The target was an anti-sigma factor antagonist, a protein of a family that regulates bacterial transcription. Its binding site consisted of helices and their adjoining loops, where leucine, valine and glycine lay among serines and a few charged residues.

Target sequence: MISHLTQGSLCAHYKGRKMLAEIRQREGIIVIRPTGRMIGAANAELRQQITEELEEHFEAPKVLFNLEAVTRMDSSGLGTLVSAHVTTSRKGGRTALVNAGAHIRNLLVLGRLMTVFETYETEDEAVLAMTAE

The starting binder was a nanobody (VHH): QVQLQESGGGLVQAGGSLRLSCAASGSISGAILVGWYRQAPGKLRELVAAIFGGGITLYADSVKGRFTISRDNAKNTVYLQMNSLKAEDTAVYYCNALLDEDDDPNFYWGQGTQVTVSS

The predicted pose of the binder on its target:
Amino acid sequence: MISHLTQGSLCAHYKGRKMLAEIRQREGIIVIRPTGRMIGAANAELRQQITEELEEHFEAPKVLFNLEAVTRMDSSGLGTLVSAHVTTSRKGGRTALVNAGAHIRNLLVLGRLMTVFETYETEDEAVLAMTAE
Amino acid sequence: QVQLQESGGGLVQAGGSLRLSCAASGSISGAILVGWYRQAPGKLRELVAAIFGGGITLYADSVKGRFTISRDNAKNTVYLQMNSLKAEDTAVYYCNALLDEDDDPNFYWGQGTQVTVSS
Repeated sequence: MISHLTQGSLCAHYKGRKMLAEIRQREGIIVIRPTGRMIGAANAELRQQITEELEEHFEAPKVLFNLEAVTRMDSSGLGTLVSAHVTTSRKGGRTALVNAGAHIRNLLVLGRLMTVFETYETEDEAVLAMTAE
Repeated sequence: QVQLQESGGGLVQAGGSLRLSCAASGSISGAILVGWYRQAPGKLRELVAAIFGGGITLYADSVKGRFTISRDNAKNTVYLQMNSLKAEDTAVYYCNALLDEDDDPNFYWGQGTQVTVSS
């Protein structure tokens, strides 16, 4: 549930935007952990959050989606992952996924998108693979 | 069940243009993705362009800036505008749609249309 912003102190910490994913860095990798349902209008805000993060990285960003907390994904949700990949690739970087549930994995296989995204079983495996270069 | 029928292929000179159309027998407005793939002789079928929800498009690097994918939900049709064609674009082009029917996603293919680019 999104709370109404009160008083100026909360506005000073946020650009008037909701934080729909935890974004952190690990060994030079941008780890993005969305939570909940990646469906409908929520994806527009999430895409904007991700785009703003990636605009601060000009050369070969390494992006890892940890999908462990994603319960559902529709076409817009898959589009969100693709949008991040497009942005990352334009900058010479790479994109990987971990902890995708069976539903998400099935969508990737059927859409022939496994060659678009590197996939790993755990975040530790992904970090190891992405830092070995 | 959805059936896809491609049209618009043919022989064209390098530098020319073609517009491929894909008519669907059922609604594809709720599809997870709709797209175009191609297969040249002796190669695996590869993604050319796809549309996802929210208007997000994905293009193969080899076609960026030259090809444009679009859809018309009222006509239940997907298009691929191909400009500045090169000999390397010669392939059979397939339309597809991925539909998630009751958490059982199915991928539907057309029969393909030949595009041949001569120099």

Residues are numbered sequentially along each chain, not by an antibody scheme. Every structure and every change in binding described here was computed rather than measured.

At the outset, the binder's A31 and I32 in CDR1 and G53 in CDR2 made backbone hydrogen bonds to target S75. The CDR2 side chains F52, I56 and L58 gathered around target V82. In CDR3, L98, P105 and F107 surrounded target L110, while D103 formed a salt bridge with target R72.

## Variant 1: L98W

Carrying L98W in CDR3, the complex was predicted to be less stable than with the starting design, which remained the current lead. The leucine had rested against target L110, whereas the tryptophan variant could not be placed reliably on the target. The indole may have been too bulky for this contact.

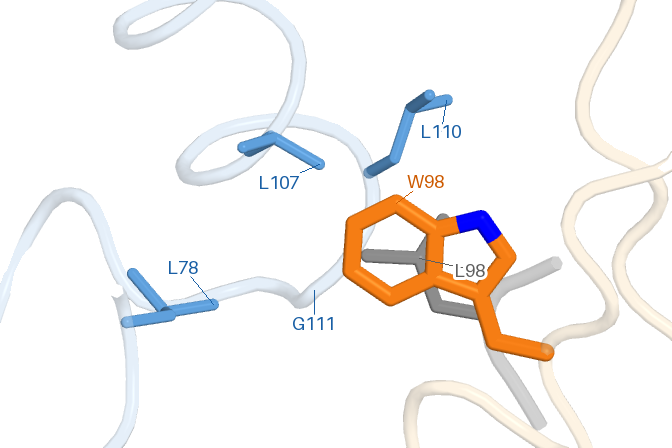
Binder swap L98W, with the old side chain in gray, the new one in orange, and target L78, L107, L110 and G111 in blue. The close-ups each come from a single predicted structure, whose polar contacts are dashed; the description keeps to bonds found in a majority of the models.

## Variant 2: I56F

What the I56F swap in CDR2 did to predicted binding was reduce it. Isoleucine had lain along a target helix at G79, V82 and S83, and with phenylalanine no dependable binding arrangement emerged. A helix face approached so closely plausibly left little room for a ring.

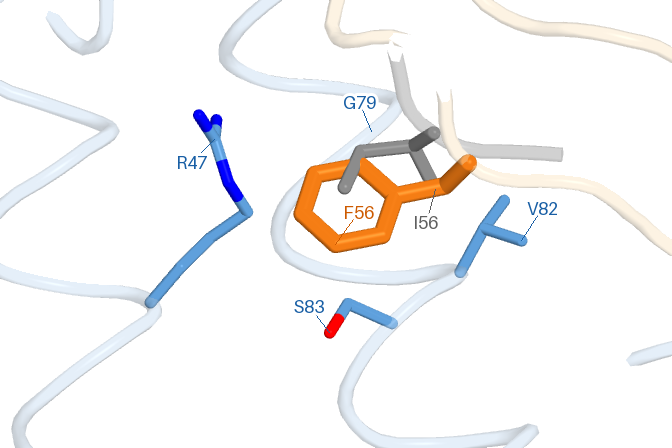
Binder swap I56F beside target R47, G79, V82 and S83.

## Variant 3: L98F

The L98F swap seemed to hurt modelled binding. The leucine that had met target L110 was gone, and the binder's position became uncertain. Taken with the tryptophan result, this suggested that hydrophobicity alone was insufficient here, and that a flat ring fitted less well than a branched aliphatic chain.

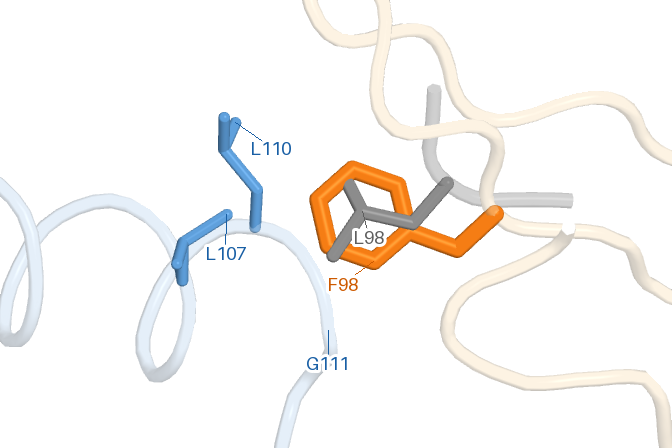
Binder swap L98F with target L107, L110 and G111.

## Variant 4: G53L

For G53L in CDR2, the prediction in short was likely worse binding. The glycine backbone had hydrogen-bonded to target S75, but the leucine variant gave no trustworthy set of contacts. Glycine permits close approaches and unusual backbone angles, either of which leucine could have prevented.

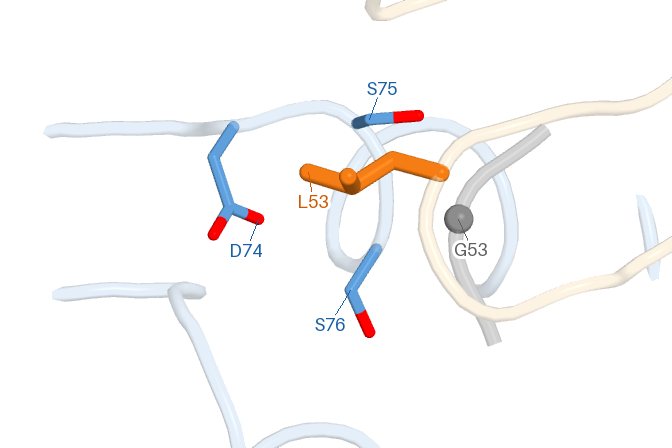
Binder swap G53L, laid onto the earlier design's pose, near target D74, S75 and S76.

## Variant 5: F52I

With F52I in CDR2, the computed complex appeared less stable than that of the current lead. The phenyl ring had spanned target L78, G79, V82 and L113, and isoleucine left the binding mode unresolved. Although also hydrophobic, it probably lacked the reach to cover this patch.

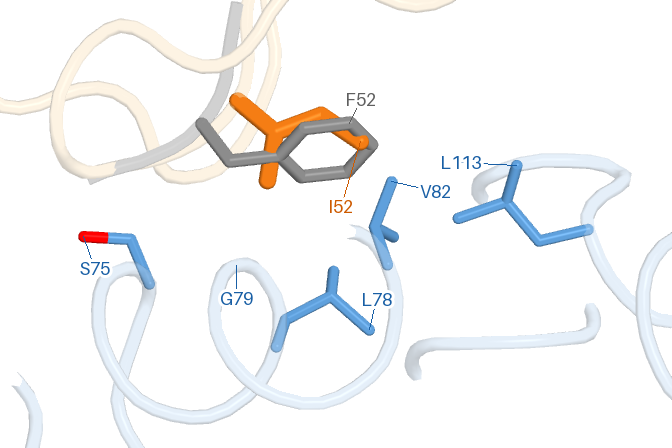
Binder swap F52I among target S75, L78, G79, V82 and L113.

## Variant 6: F52Y and G54P

The joint effect of F52Y and G54P was to reduce predicted binding. Binder F52 had occupied the patch around target L78, while G54 had only grazed target R47, and the new pair could not be positioned with confidence. A hydroxyl in nonpolar surroundings or a proline constraining CDR2 could each have been responsible.

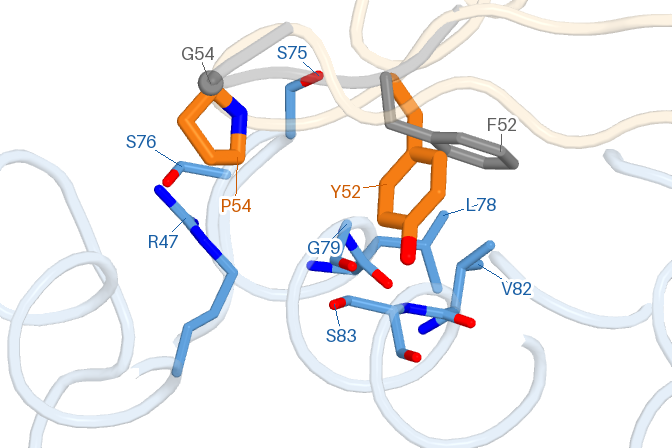
Binder swaps F52Y and G54P, laid onto the earlier design's pose, with target R47, S75, L78, G79 and V82.

## Variant 7: F52P

In the prediction, F52P seemed to harm binding. No convincing interface replaced the ring's contacts with target L78, G79, V82 and L113. Proline offers much less surface and restricts the backbone, so it may have cost both packing and loop shape.

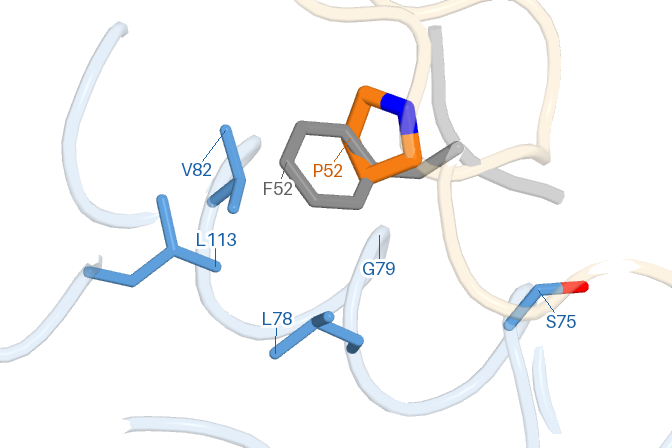
Binder swap F52P facing target S75, L78, G79, V82 and L113.

## Variant 8: L33S and L98I

In brief, L33S with L98I was expected to bind less well. Binder L33 in CDR1 had brushed target S75, G111 and L113, and L98 had leaned on target L110. The variant's placement was too uncertain to show whether the added polarity at 33 or the altered branching at 98 mattered more.

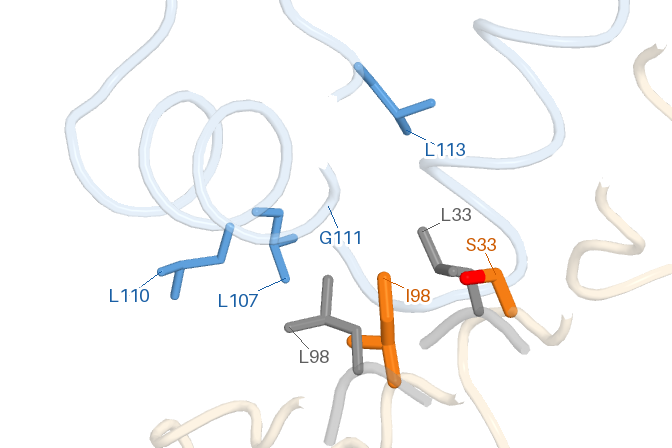
Binder swaps L98I and L33S with target L107, L110, G111 and L113.

## Variant 9: F52S and G53T

Bearing F52S and G53T, the modelled complex appeared less stable than that of the current lead. The original pair had combined packing around target L78 with a backbone hydrogen bond to target S75, whereas the new pair had no well-defined position. Losing the ring and enlarging the glycine were both plausible causes.

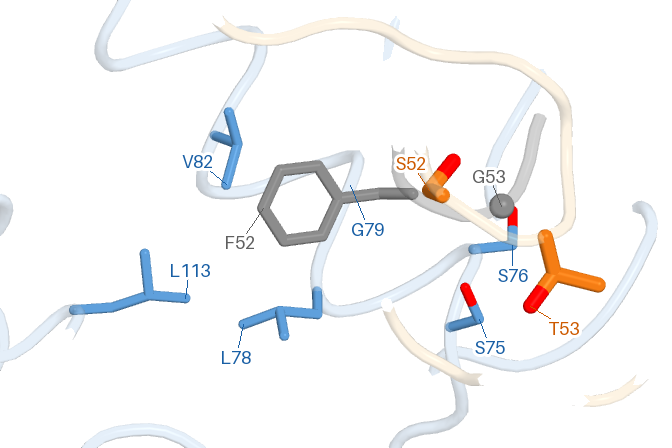
Binder swaps F52S and G53T, laid onto the earlier design's pose, with target S75, S76, L78, V82 and L113.

## Variant 10: I56V

What I56V did to predicted binding was improve it, and this variant became the current lead. Valine touched target G79, V82 and S83, just as isoleucine had, so the contacts alone did not explain the gain. Since phenylalanine had fared worse, a reasonable inference was that a smaller branched side chain sat more comfortably against this helix.

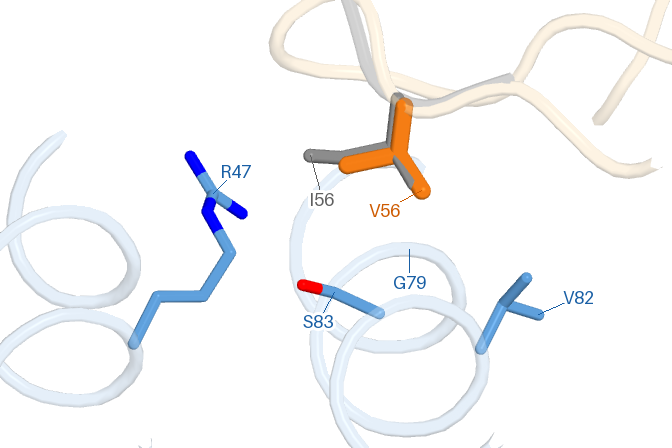
Binder swap I56V beside target R47, G79, V82 and S83.

## Variant 11: F107N

The F107N swap in CDR3 seemed to help computed binding greatly, and it joined I56V in the current lead. Phenylalanine had lain against target L110 and G111, whereas asparagine hydrogen-bonded to the backbone of L110. Backbone groups near the end of a helix often lack partners, which may explain why a small amide suited this spot.

Elsewhere, binder framework residue W109 came to rest on target R112. Binder I32 lost contact with target L107, and binder Y37 lost its hydrogen bond to the backbone of target G111. The gain may therefore have reflected a wider resettling as well as the new bond.

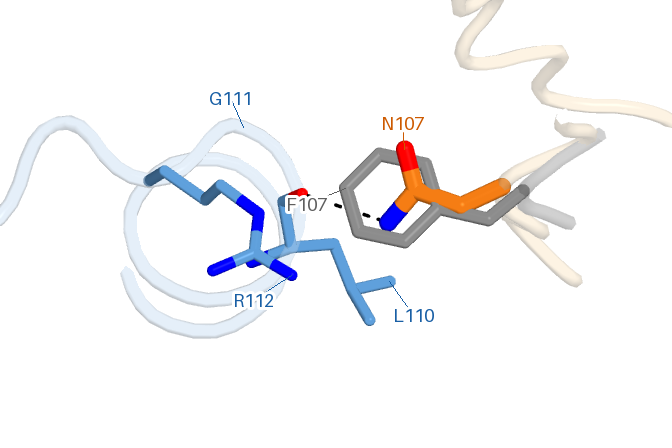
Binder swap F107N with target L110, G111 and R112.

## Variant 12: D100E and D104E

For D100E with D104E, both in CDR3, the forecast was likely worse binding. In the current lead, D100 formed a salt bridge with target R72, and glutamate kept it. Position 104 had no lasting target contact in either form. Binder Y37 regained its bond to target G111, but binder A31 lost its backbone hydrogen bond to target S75, and binder L33 lost its packing against G111. With charge unchanged, the extra side-chain length may have shifted how the binder sat.

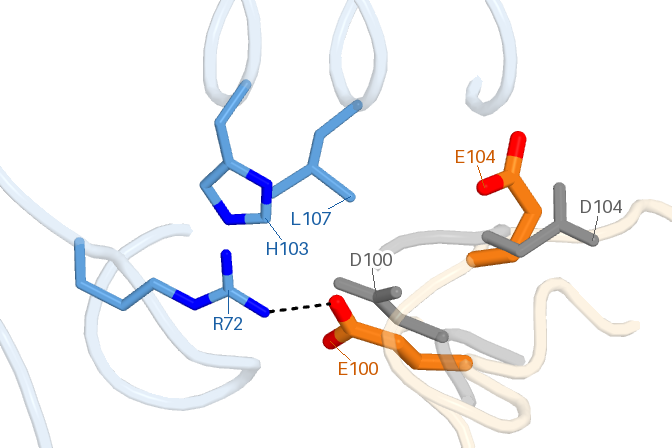
Binder swaps D100E and D104E with target R72, H103 and L107.

## Variant 13: L33I and G53Y

Carrying L33I and G53Y, the complex was predicted to be far less stable than that of the current lead. Isoleucine at 33 preserved the contact with target G111. Tyrosine at 53 pressed against target S75 and S76, but without the glycine's backbone hydrogen bonds to S75. Binder A31 and I32 lost their bonds to that serine too, with I32 packing against it instead, and binder F52 slipped off target G79. Bulk at 53 was a plausible cause, though the swaps were not separated.

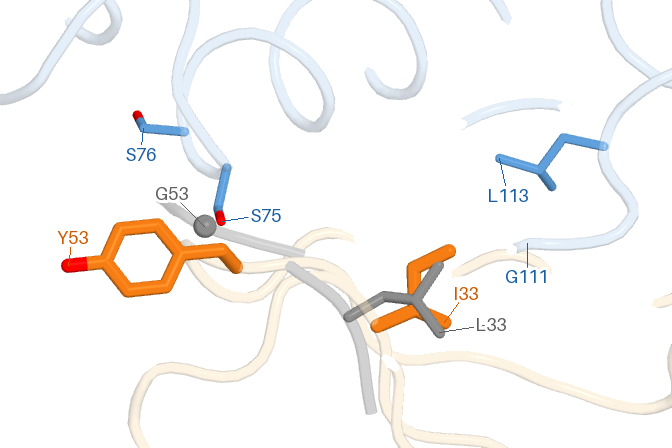
Binder swaps G53Y and L33I with target S75, S76, G111 and L113.

## Variant 14: I32L and V34L

The effect of I32L and V34L in CDR1 was to improve modelled binding, and both were carried into the current lead. Like isoleucine, leucine at 32 lay against target D74 and made a backbone hydrogen bond to target S75. Position 34 had no persistent target contact before or after. The unchanged contacts left the gain unexplained, and neither swap could be credited alone.

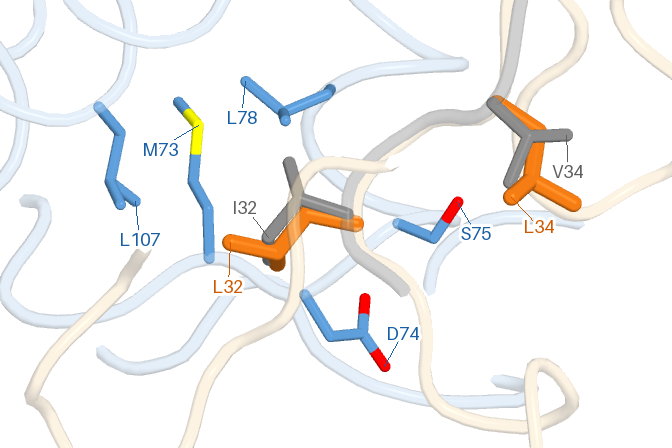
Binder swaps I32L and V34L with target M73, D74, S75, L78 and L107.

## Variant 15: L32F

The L32F swap seemed to weaken predicted binding. Phenylalanine kept the contact with target D74 and also packed against target S75 and L107, but its backbone no longer bonded to S75. Binder A31 and G53 lost hydrogen bonding to that serine as well. The broader packing apparently did not repay the disturbance to these polar contacts.

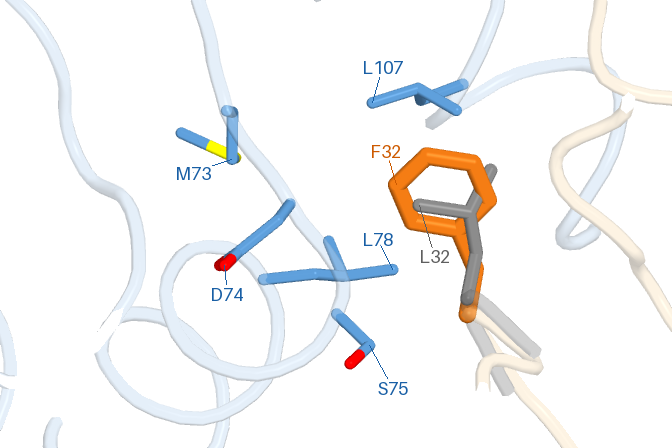
Binder swap L32F among target M73, D74, S75, L78 and L107.

## Variant 16: F52V

Put briefly, F52V was computed as likely to bind worse. Valine still met target L78, G79 and V82 but fell short of L113. Binder L33 picked up that leucine, and binder L58 made contact with target V116. These additions seemingly could not substitute for a ring spanning the whole patch.

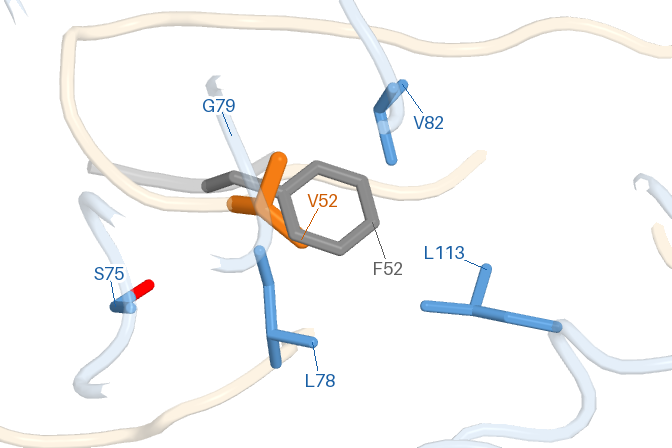
Binder swap F52V facing target S75, L78, G79, V82 and L113.

## Variant 17: G53Y and T57I

With G53Y and T57I in CDR2, the modelled complex appeared far less stable than that of the current lead. Binder G53 had held target S75 through its backbone, while T57 had only skimmed target V82 and V86. No reliable bound structure was obtained. The result fitted a need for glycine at 53, although a contribution from T57I could not be excluded.

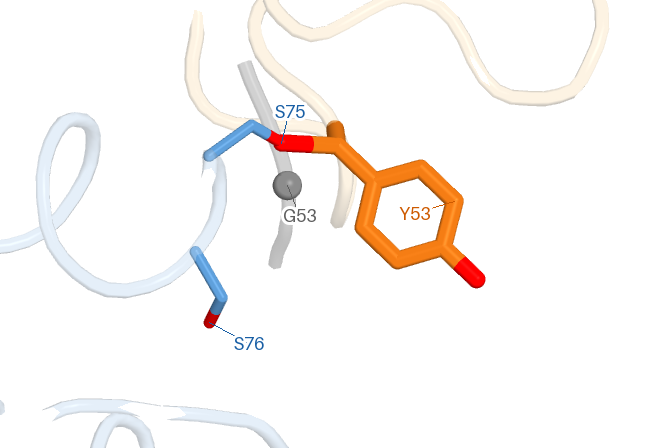
Binder swap G53Y beside target S75 and S76.

## Variant 18: G54R

What G54R did to predicted binding was reduce it sharply. Glycine had made only glancing contact with target R47 and S76, and arginine found no steady partner. Binder A31, L32 and G53 all lost backbone hydrogen bonds to target S75. Repulsion from R47 or a change in the CDR2 turn could have unsettled this neighbouring network.

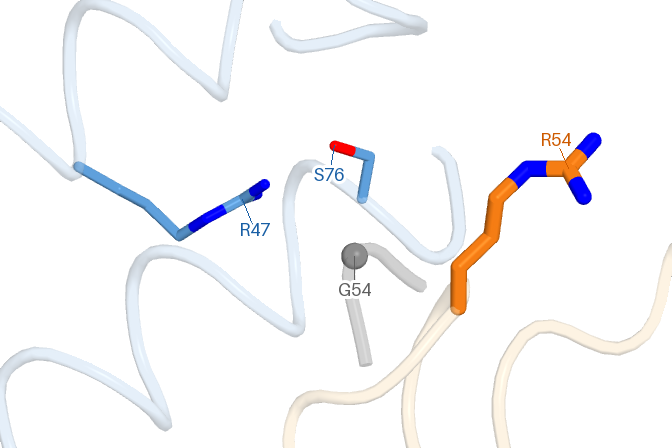
Binder swap G54R near target R47 and S76.

## The resulting design

The best design overall was variant 14, which carried I32L, V34L, I56V and F107N. It was predicted to bind far better than the starting nanobody, and its interface was modelled with confidence.

Final sequence: QVQLQESGGGLVQAGGSLRLSCAASGSISGALLLGWYRQAPGKLRELVAAIFGGGVTLYADSVKGRFTISRDNAKNTVYLQMNSLKAEDTAVYYCNALLDEDDDPNNYWGQGTQVTVSS

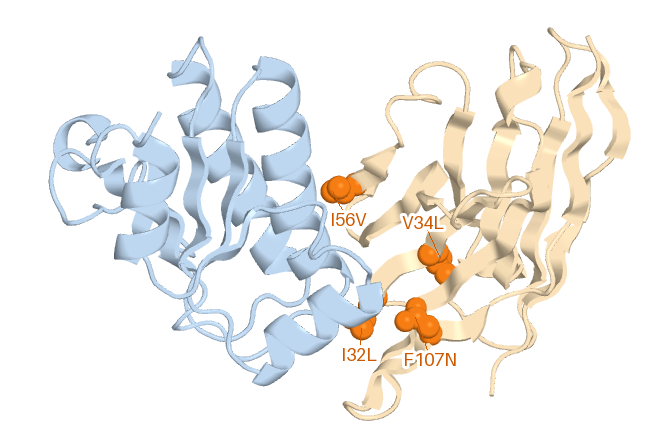
The whole final complex, with the target in pale blue, the binder in pale orange, and the side chains that differ from the start as orange spheres.

## What the target asked of a binder

The predictions favored a binder that held target S75 with the backbone of positions 31, 32 and 53. This went with leucine at 32, introduced alongside leucine at 34, and with glycine at 53 and 54.

On the hydrophobic surface, they favored phenylalanine at binder position 52 to span target L78, G79, V82 and L113, a compact valine at 56 against the helix, and leucine at 98 beside target L110. At binder position 107, an asparagine bonding to the target backbone was much preferred to phenylalanine. Around this core, the best design paired its D100 and D103 with target R72 and rested its Y37 and W109 on target R112.

The predictions argued against aromatic rings at binder positions 32, 56 and 98, against replacing F52, G53 or G54, and against lengthening the acidic side chains at 100 and 104 together. In particular, they disfavored extra packing gained at the expense of the hydrogen bonds to target S75.